# Tuning a nanobody against a cupin domain-containing protein

An aspartate on a beta strand, surrounded by hydrophobic and acidic neighbours, marks the site on this target, a cupin domain-containing protein from Actinomycetes.

Target sequence: MSDENTGSTGEIQLDNGVFRVTRWTIQPNGVIPMHKHEYEYVVIPMVTDAMHVRNSDGTSIVADLEAGVSYTRAAGSEHEVSNPDGTDDIVFVEVERL

Starting nanobody: EVQLQASGGGLVQAGGSLRLSCAASGSISGLNNAAWYRQSPGKERELVAKSHHGKIHYADSVKGRFTISNDAAKNTVDLQMNSLKPEDTAVYYCNALVRPSPYDPILKIEVWGQGTQVTVSS

Co-folded model of the target and the binder:
Amino acid sequence: MSDENTGSTGEIQLDNGVFRVTRWTIQPNGVIPMHKHEYEYVVIPMVTDAMHVRNSDGTSIVADLEAGVSYTRAAGSEHEVSNPDGTDDIVFVEVERL
Amino acid sequence: EVQLQASGGGLVQAGGSLRLSCAASGSISGLNNAAWYRQSPGKERELVAKSHHGKIHYADSVKGRFTISNDAAKNTVDLQMNSLKPEDTAVYYCNALVRPSPYDPILKIEVWGQGTQVTVSS
Repeated sequence: MSDENTGSTGEIQLDNGVFRVTRWTIQPNGVIPMHKHEYEYVVIPMVTDAMHVRNSDGTSIVADLEAGVSYTRAAGSEHEVSNPDGTDDIVFVEVERL
Repeated sequence: EVQLQASGGGLVQAGGSLRLSCAASGSISGLNNAAWYRQSPGKERELVAKSHHGKIHYADSVKGRFTISNDAAKNTVDLQMNSLKPEDTAVYYCNALVRPSPYDPILKIEVWGQGTQVTVSS
């Protein structure tokens, strides 16, 4: 479901009790608000772009996405993700190991 | 700690040209992921030009007049500004994505330079 107040949408593509696969789209200047990941997950970028990450402790990083170049994140991370000054949608797939 | 230094601003008449440079202190291999922003008084900072993994984007207001480029000899990212208009008057800032660790291919830190004033008189 898209949330027009955030400029991001998450679409669950699969949830079989072992893996949950969600495709995220973040519009230019959109955000996925502060959230905590309960499970370890893989991020699979669908585009080449810069995705901004602000951690709950106030530190900031940039995920320098390349389409098709996947990476992992540990369970327990808590952050906000955004597309500030974006020119295109950021699109990535998250695969959580439940 | 990596720092960026923007330079090349000044006063120029409408129709003139300026070339801005963004230089890194210390060892930054390639300013491949760099951008130029500008901010006019009372307005939010806006993207002017961005280079990211060979993908170049320009704000509509500057297309055809501004060109972003790397200068490998100087280790700078430059912004050539031609056909300047009074509306281009602003403080111009550069930023870049820098690797905090030599082995992290994805996670970067965004670093900002101090601004350089560009004033275009009619």

All structures and binding outcomes here are computed predictions, not measurements. Numbering is sequential along each chain and follows no antibody scheme. Mutations are always in the binder, and each variant is compared with the baseline, the best design so far.

Initially, the binder's CDR3 loop pairs with the target strand through backbone hydrogen bonds from Ile106 and Lys108. Binder side chains Asn33 (CDR1), His52 and His53 (CDR2), and Lys108 converge on the aspartate, target Asp64.

## p.His53Gly/p.Lys55Arg

Under p.His53Gly/p.Lys55Arg, predicted binding is worse. His53 rests against target Thr48 and Glu66 and hydrogen-bonds to target Asp64, while Lys55 forms a salt bridge with target Asp88. The variant cannot be placed reliably. Glycine's missing side chain is a plausible cause, though arginine may contribute.

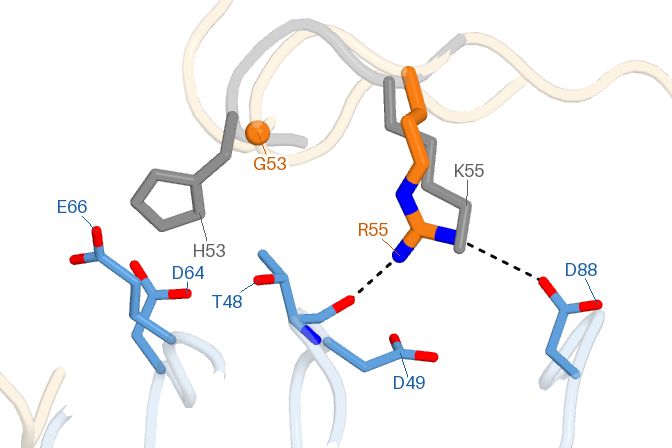
The p.His53Gly/p.Lys55Arg sites, with old side chains gray, new ones orange, and target Thr48, Asp49, Asp64, Glu66 and Asp88 blue. Dashes in these pictures mark polar contacts in a single prediction; only those that persist from model to model count as bonds in the text.

## p.His57Tyr/p.Ile106Val

Introducing p.His57Tyr/p.Ile106Val leaves predicted binding about the same. In CDR2, Tyr57 keeps histidine's contact with target Thr87 and adds a hydrogen bond to target Asp88. The smaller Val106 preserves the backbone pairing and the packing against target Ala63 and Tyr71. The baseline stands.

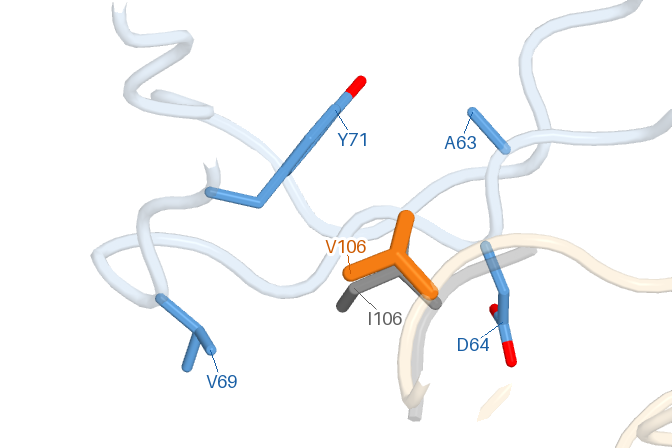
Mutation p.Ile106Val beside target Ala63, Asp64, Val69 and Tyr71.

## p.Leu107Pro

As for p.Leu107Pro, the binder ends up binding far worse in the prediction. Leu107 lies against target Ile61 and Ala63, between the binder's strand-pairing residues. Proline restricts the backbone and lacks leucine's reach, which may explain why no convincing complex emerges.

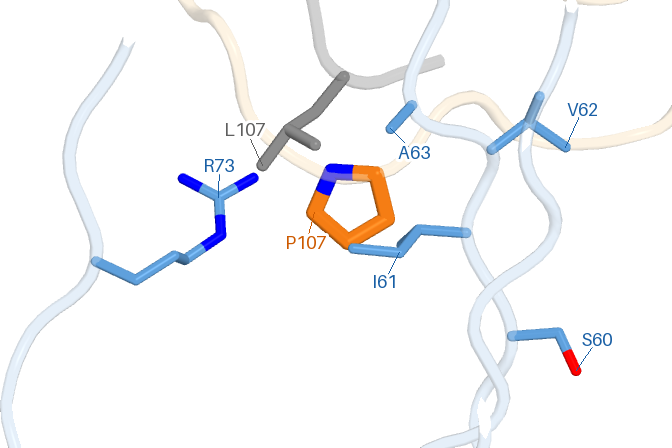
Mutation p.Leu107Pro overlaid on the earlier pose, near target Ile61, Val62 and Ala63.

## p.His53Lys/p.His57Ile

With p.His53Lys/p.His57Ile, modelled binding drops. The histidines touch separate patches, around target Asp64 and Thr87, and without them the binder's placement is uncertain. Lysine suits an acidic patch in charge, but may not reproduce a ring's fit.

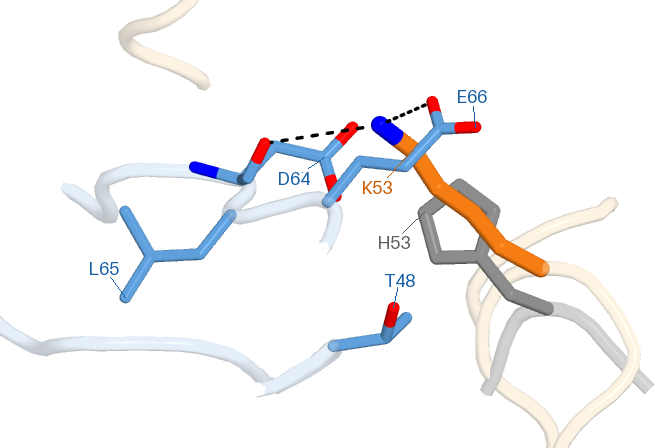
Mutation p.His53Lys beside target Thr48, Asp64, Leu65 and Glu66.

## p.Leu97Ser

Carrying p.Leu97Ser, the binder is expected to attach far less firmly. Leu97 in CDR3 covers target Val62, and the variant has no dependable docking position. Small, polar serine probably cannot replace that hydrophobic contact.

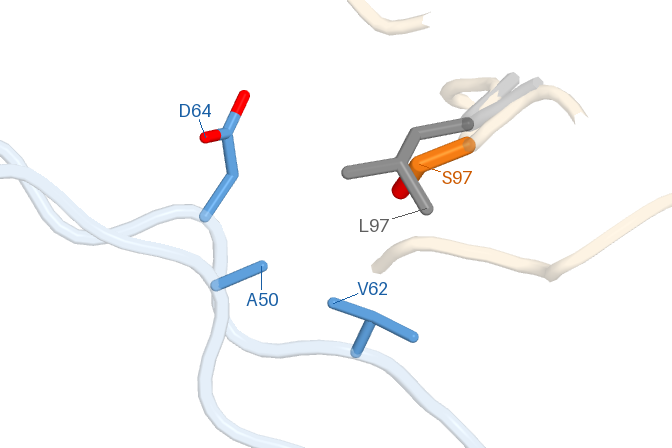
Mutation p.Leu97Ser overlaid on the earlier pose, near target Ala50, Val62 and Asp64.

## p.His57Asp/p.Ile106Val

Under p.His57Asp/p.Ile106Val, predicted binding is better, and both mutations enter the baseline. Asp57 still touches target Thr87, despite the like charge of nearby target Asp88. Val106 keeps isoleucine's contacts and adds packing against target Asp64. Elsewhere, His52 gains hydrogen bonds to the target backbone at Asp49 and Leu65, while Leu107 leaves target Ala63.

Val106 brings no gain alongside Tyr57, so aspartate seems the better partner, perhaps because CDR2 settles differently.

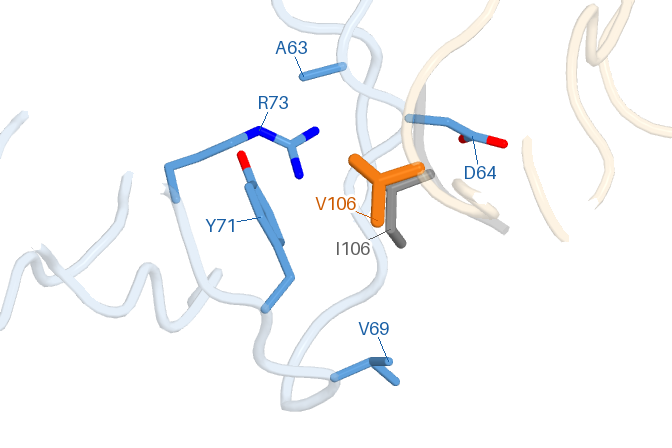
Mutation p.Ile106Val among target Ala63, Asp64, Tyr71 and Arg73.

## p.Asn33Asp

Introducing p.Asn33Asp sharply lowers predicted binding. Asn33 hydrogen-bonds to target Asp64, whereas the variant yields no trustworthy complex. Aspartate has nearly the same shape but trades a hydrogen-bond donor for a negative charge, probably turning attraction into repulsion.

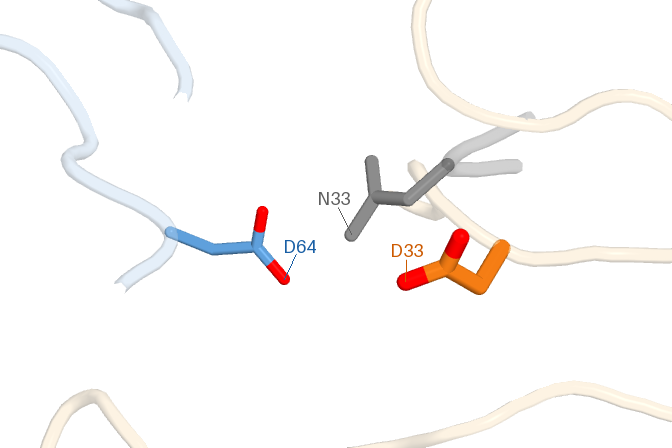
Mutation p.Asn33Asp beside target Asp64.

## p.Pro100Ile

As for p.Pro100Ile, the modelled binder ends up binding better, and Ile100 joins the baseline. Neither residue touches the target consistently in this comparison, so contacts do not explain the gain. Removing proline may let CDR3 relax.

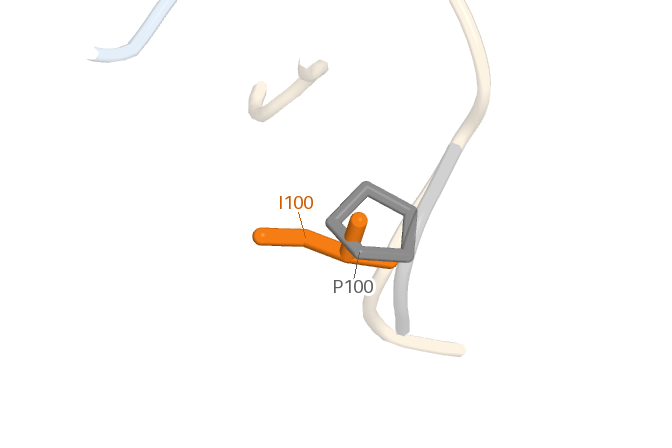
Mutation p.Pro100Ile, with no target residue close enough to draw.

## p.Asp104Phe/p.Leu107Ala

With p.Asp104Phe/p.Leu107Ala, computed binding drops steeply, and the docking becomes uncertain. In CDR3, phenylalanine cannot replace the salt bridge from Asp104 to target Arg73, and alanine trims the side chain that meets target Ile61. Either loss could be responsible.

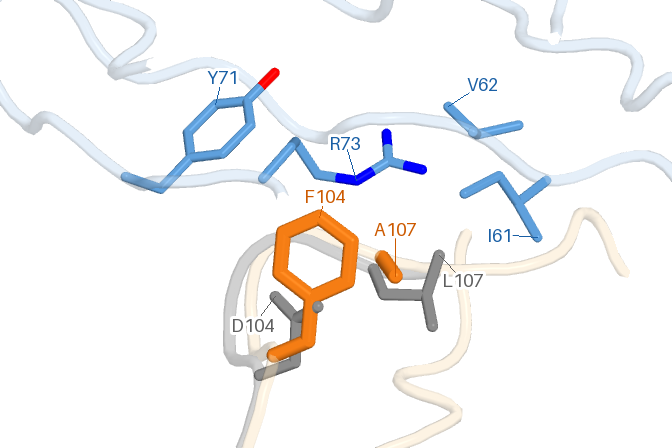
Mutations p.Asp104Phe/p.Leu107Ala near target Ile61, Val62, Tyr71 and Arg73.

## p.Ile56Leu/p.Leu107Pro

Carrying p.Ile56Leu/p.Leu107Pro, the binder is predicted to attach less firmly. Position 56 in CDR2 has no lasting target contact before or after. Pro107 loses leucine's contact with target Ile61 and the binder sits differently, again suggesting that proline suits this stretch poorly.

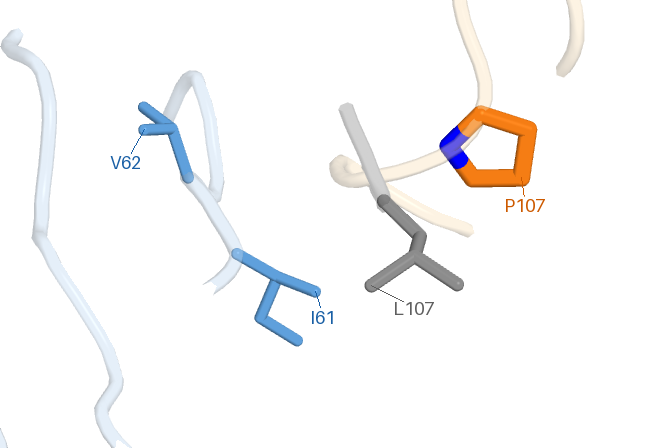
Mutation p.Leu107Pro beside target Ile61 and Val62.

## p.Leu97Trp/p.Val106Ala

Under p.Leu97Trp/p.Val106Ala, predicted binding is far worse, with no well-defined complex. Tryptophan may be too bulky for leucine's place against target Val62, while alanine may be too small to pack against target Ala63 and Tyr71.

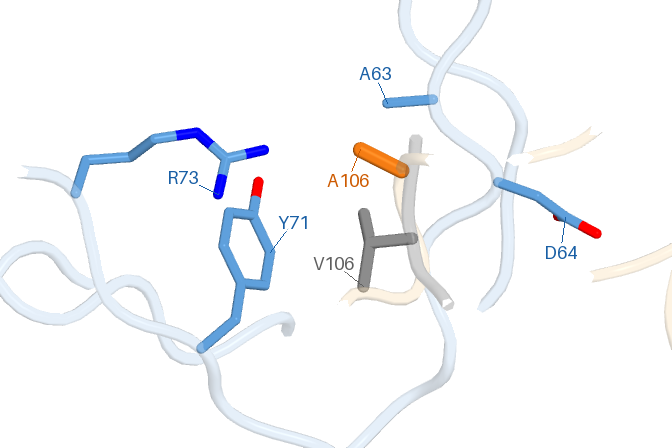
Mutation p.Val106Ala among target Ala63, Asp64, Tyr71 and Arg73.

## p.Leu97His/p.Lys108Arg

Introducing p.Leu97His/p.Lys108Arg lowers modelled binding. His97 still meets target Val62, and Arg108 retains both the backbone pairing and the salt bridge to target Asp64. Lys55, however, loses a hydrogen bond to the backbone of target Thr48. These modest changes leave the cause unclear, though polar histidine may be a poorer partner for valine.

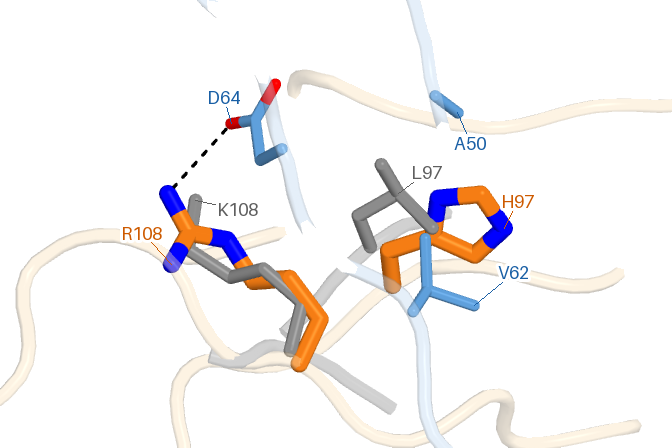
Mutations p.Leu97His/p.Lys108Arg near target Ala50, Val62 and Asp64.

## p.Leu97Met/p.Leu107Lys

As for p.Leu97Met/p.Leu107Lys, predicted binding ends up far worse. The leucines rest on target Val62 and Ile61 respectively, but neither replacement holds a contact, and the binder shifts position. Flexible methionine and charged lysine together seem a poor match for this hydrophobic surface.

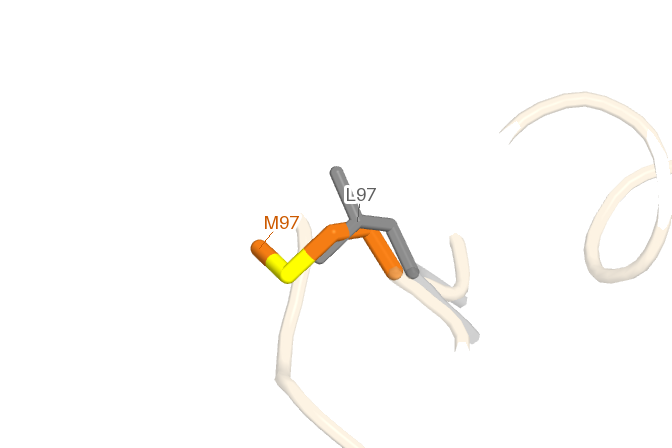
Mutation p.Leu97Met, with the old binder overlaid on the new pose and no target residue close enough to draw.

## p.His53Arg/p.Glu110Ile

With p.His53Arg/p.Glu110Ile, modelled binding drops. Arg53 replaces histidine's hydrogen bond with salt bridges to target Asp64 and Glu66, and Ile110 in CDR3 touches target Val62 as glutamate does. Among other shifts, Lys55 loses its hold on target Thr48. Extra charge pairs evidently do not guarantee a better fit.

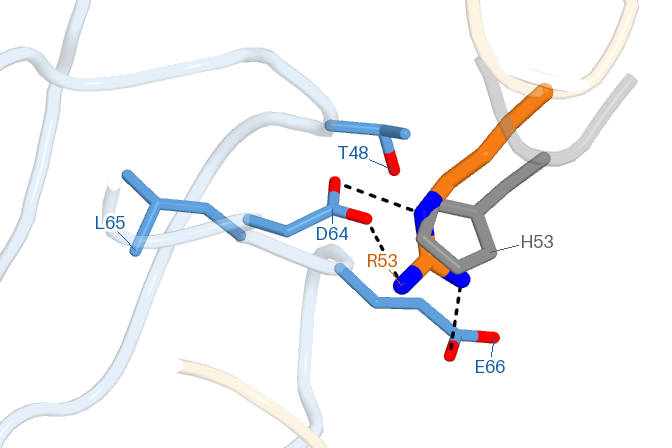
Mutation p.His53Arg beside target Thr48, Asp64, Leu65 and Glu66.

## p.Lys50Asn/p.Tyr58Trp

Carrying p.Lys50Asn/p.Tyr58Trp, the binder is expected to attach less firmly. In CDR2, Lys50 forms salt bridges with target Asp49 and Asp85 and a hydrogen bond with target Thr87. Short, neutral asparagine keeps none of these. Position 58 only grazes target Thr87 either way, making the lost lysine the likelier cause.

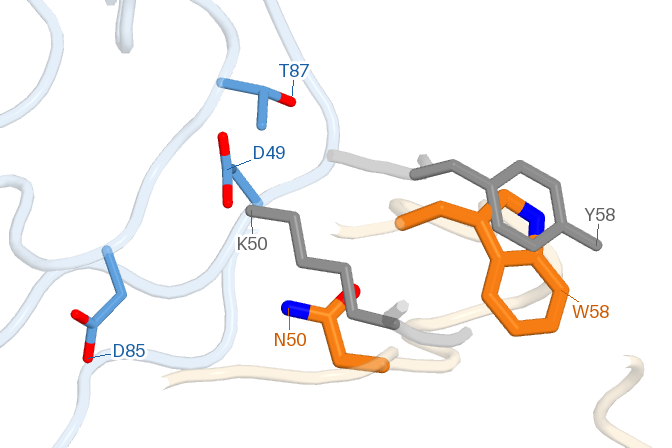
Mutations p.Lys50Asn/p.Tyr58Trp near target Asp49, Asp85 and Thr87.

## p.Ala34Met/p.Tyr103Ser

Under p.Ala34Met/p.Tyr103Ser, predicted binding is far better, and both mutations join the baseline. Neither position 34 in CDR1 nor 103 in CDR3 consistently touches the target, before or after. Leu107 regains target Ala63, while His52 and Val106 lose packing against target Ala50 and Asp64 respectively.

These shifts do not explain so large a gain. The pair may favor a suitable loop shape, but neither mutation can be credited alone.

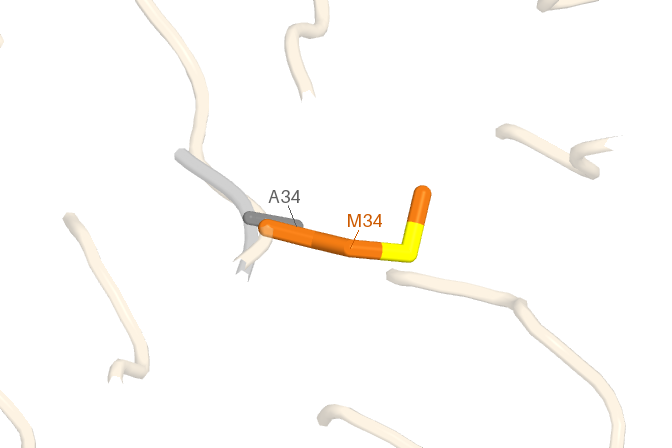
Mutation p.Ala34Met, with no target residue close enough to draw.

## p.His53Lys/p.Asp104Asn

Introducing p.His53Lys/p.Asp104Asn greatly lowers predicted binding. Lys53 forms a salt bridge with target Asp64 and hydrogen-bonds to the nearby backbone, but gives up histidine's packing. Neutral Asn104 loses the bridge to target Arg73 and merely brushes target Thr72, while Lys50 loses its bridge to target Asp49. The losses apparently outweigh the new bonds.

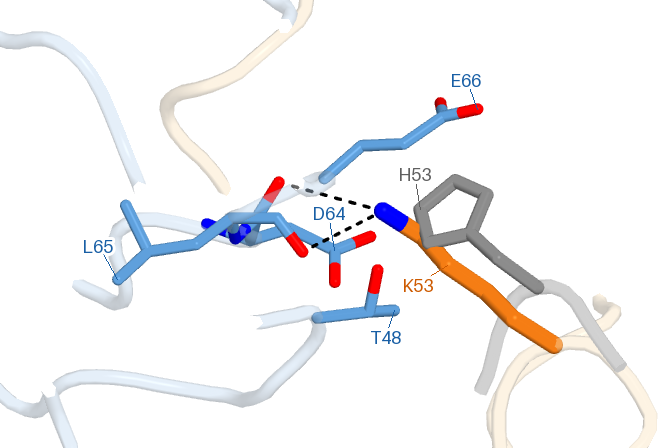
Mutation p.His53Lys near target Thr48, Asp64, Leu65 and Glu66.

## p.His53Tyr/p.Asp104Trp

As for p.His53Tyr/p.Asp104Trp, computed binding ends up far worse, without a reliable placement. Tyrosine may crowd histidine's niche beside target Asp64, and tryptophan has no charge to pair with target Arg73.

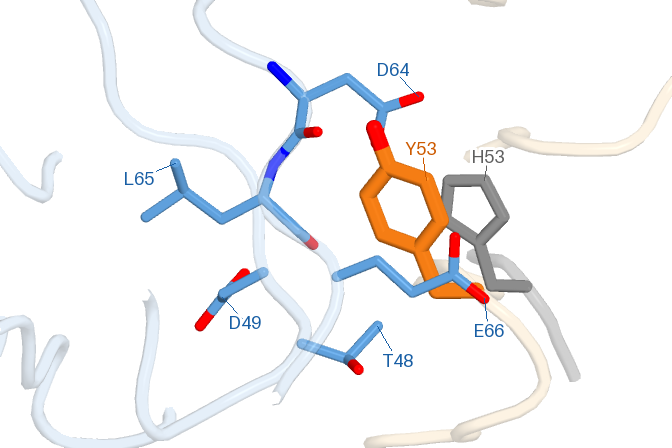
Mutation p.His53Tyr overlaid on the earlier pose, near target Thr48, Asp49, Asp64 and Glu66.

## p.Tyr58Lys/p.Ile100Arg

With p.Tyr58Lys/p.Ile100Arg, modelled binding holds steady, and the baseline stays. Ile100 by now touches target Ile61, as does Arg100, while position 58 still only skims target Thr87. The bridges from Lys55 to target Asp88 and from Asp104 to target Arg73 disappear, suggesting that they are dispensable here or their loss is offset.

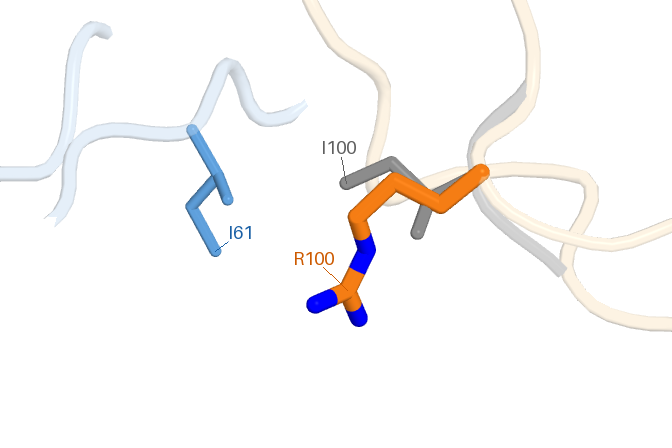
Mutation p.Ile100Arg beside target Ile61.

## The resulting design

The best design carries p.Ala34Met/p.His57Asp/p.Pro100Ile/p.Tyr103Ser/p.Ile106Val and is predicted to bind far better than the starting nanobody.

Final sequence: EVQLQASGGGLVQAGGSLRLSCAASGSISGLNNMAWYRQSPGKERELVAKSHHGKIDYADSVKGRFTISNDAAKNTVDLQMNSLKPEDTAVYYCNALVRISPSDPVLKIEVWGQGTQVTVSS

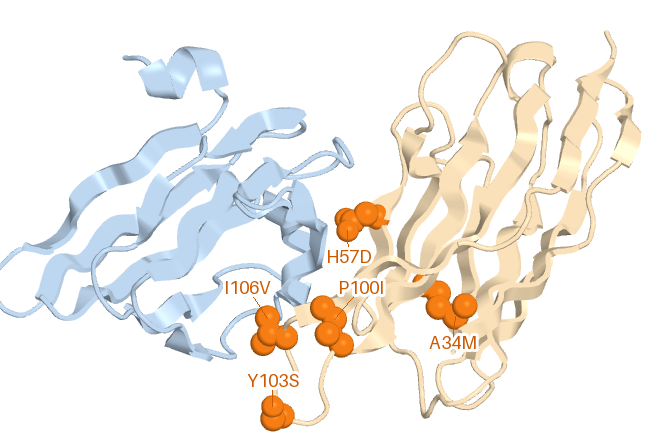
The whole final complex, with the target pale blue, the binder pale orange and the mutated side chains as orange spheres.

## What this target wants from a binder

The predictions favor a CDR3 whose backbone pairs with target Val62 and Asp64, supported by medium-sized hydrophobic side chains. Binder Leu97 covers target Val62, Leu107 meets target Ile61 and Ala63, and valine or isoleucine at 106 meets target Ala63 and Tyr71.

Around target Asp64, they favor hydrogen bonds from binder Asn33 and His53 and a positive charge from Lys108. Binder Lys50 complements target Asp49 and Asp85, while the bridges from binder Lys55 and Asp104 appear less essential. Predicted gains come from around this core: Asp57 with Val106, Ile100 in place of proline, and Met34 with Ser103.

The predictions disfavor aspartate at binder position 33, serine at 97 and proline at 107. Every variant replacing Lys50, His53 or Asp104 also fares worse, as do the other replacements of Leu97 and Leu107, although that evidence comes from paired mutations.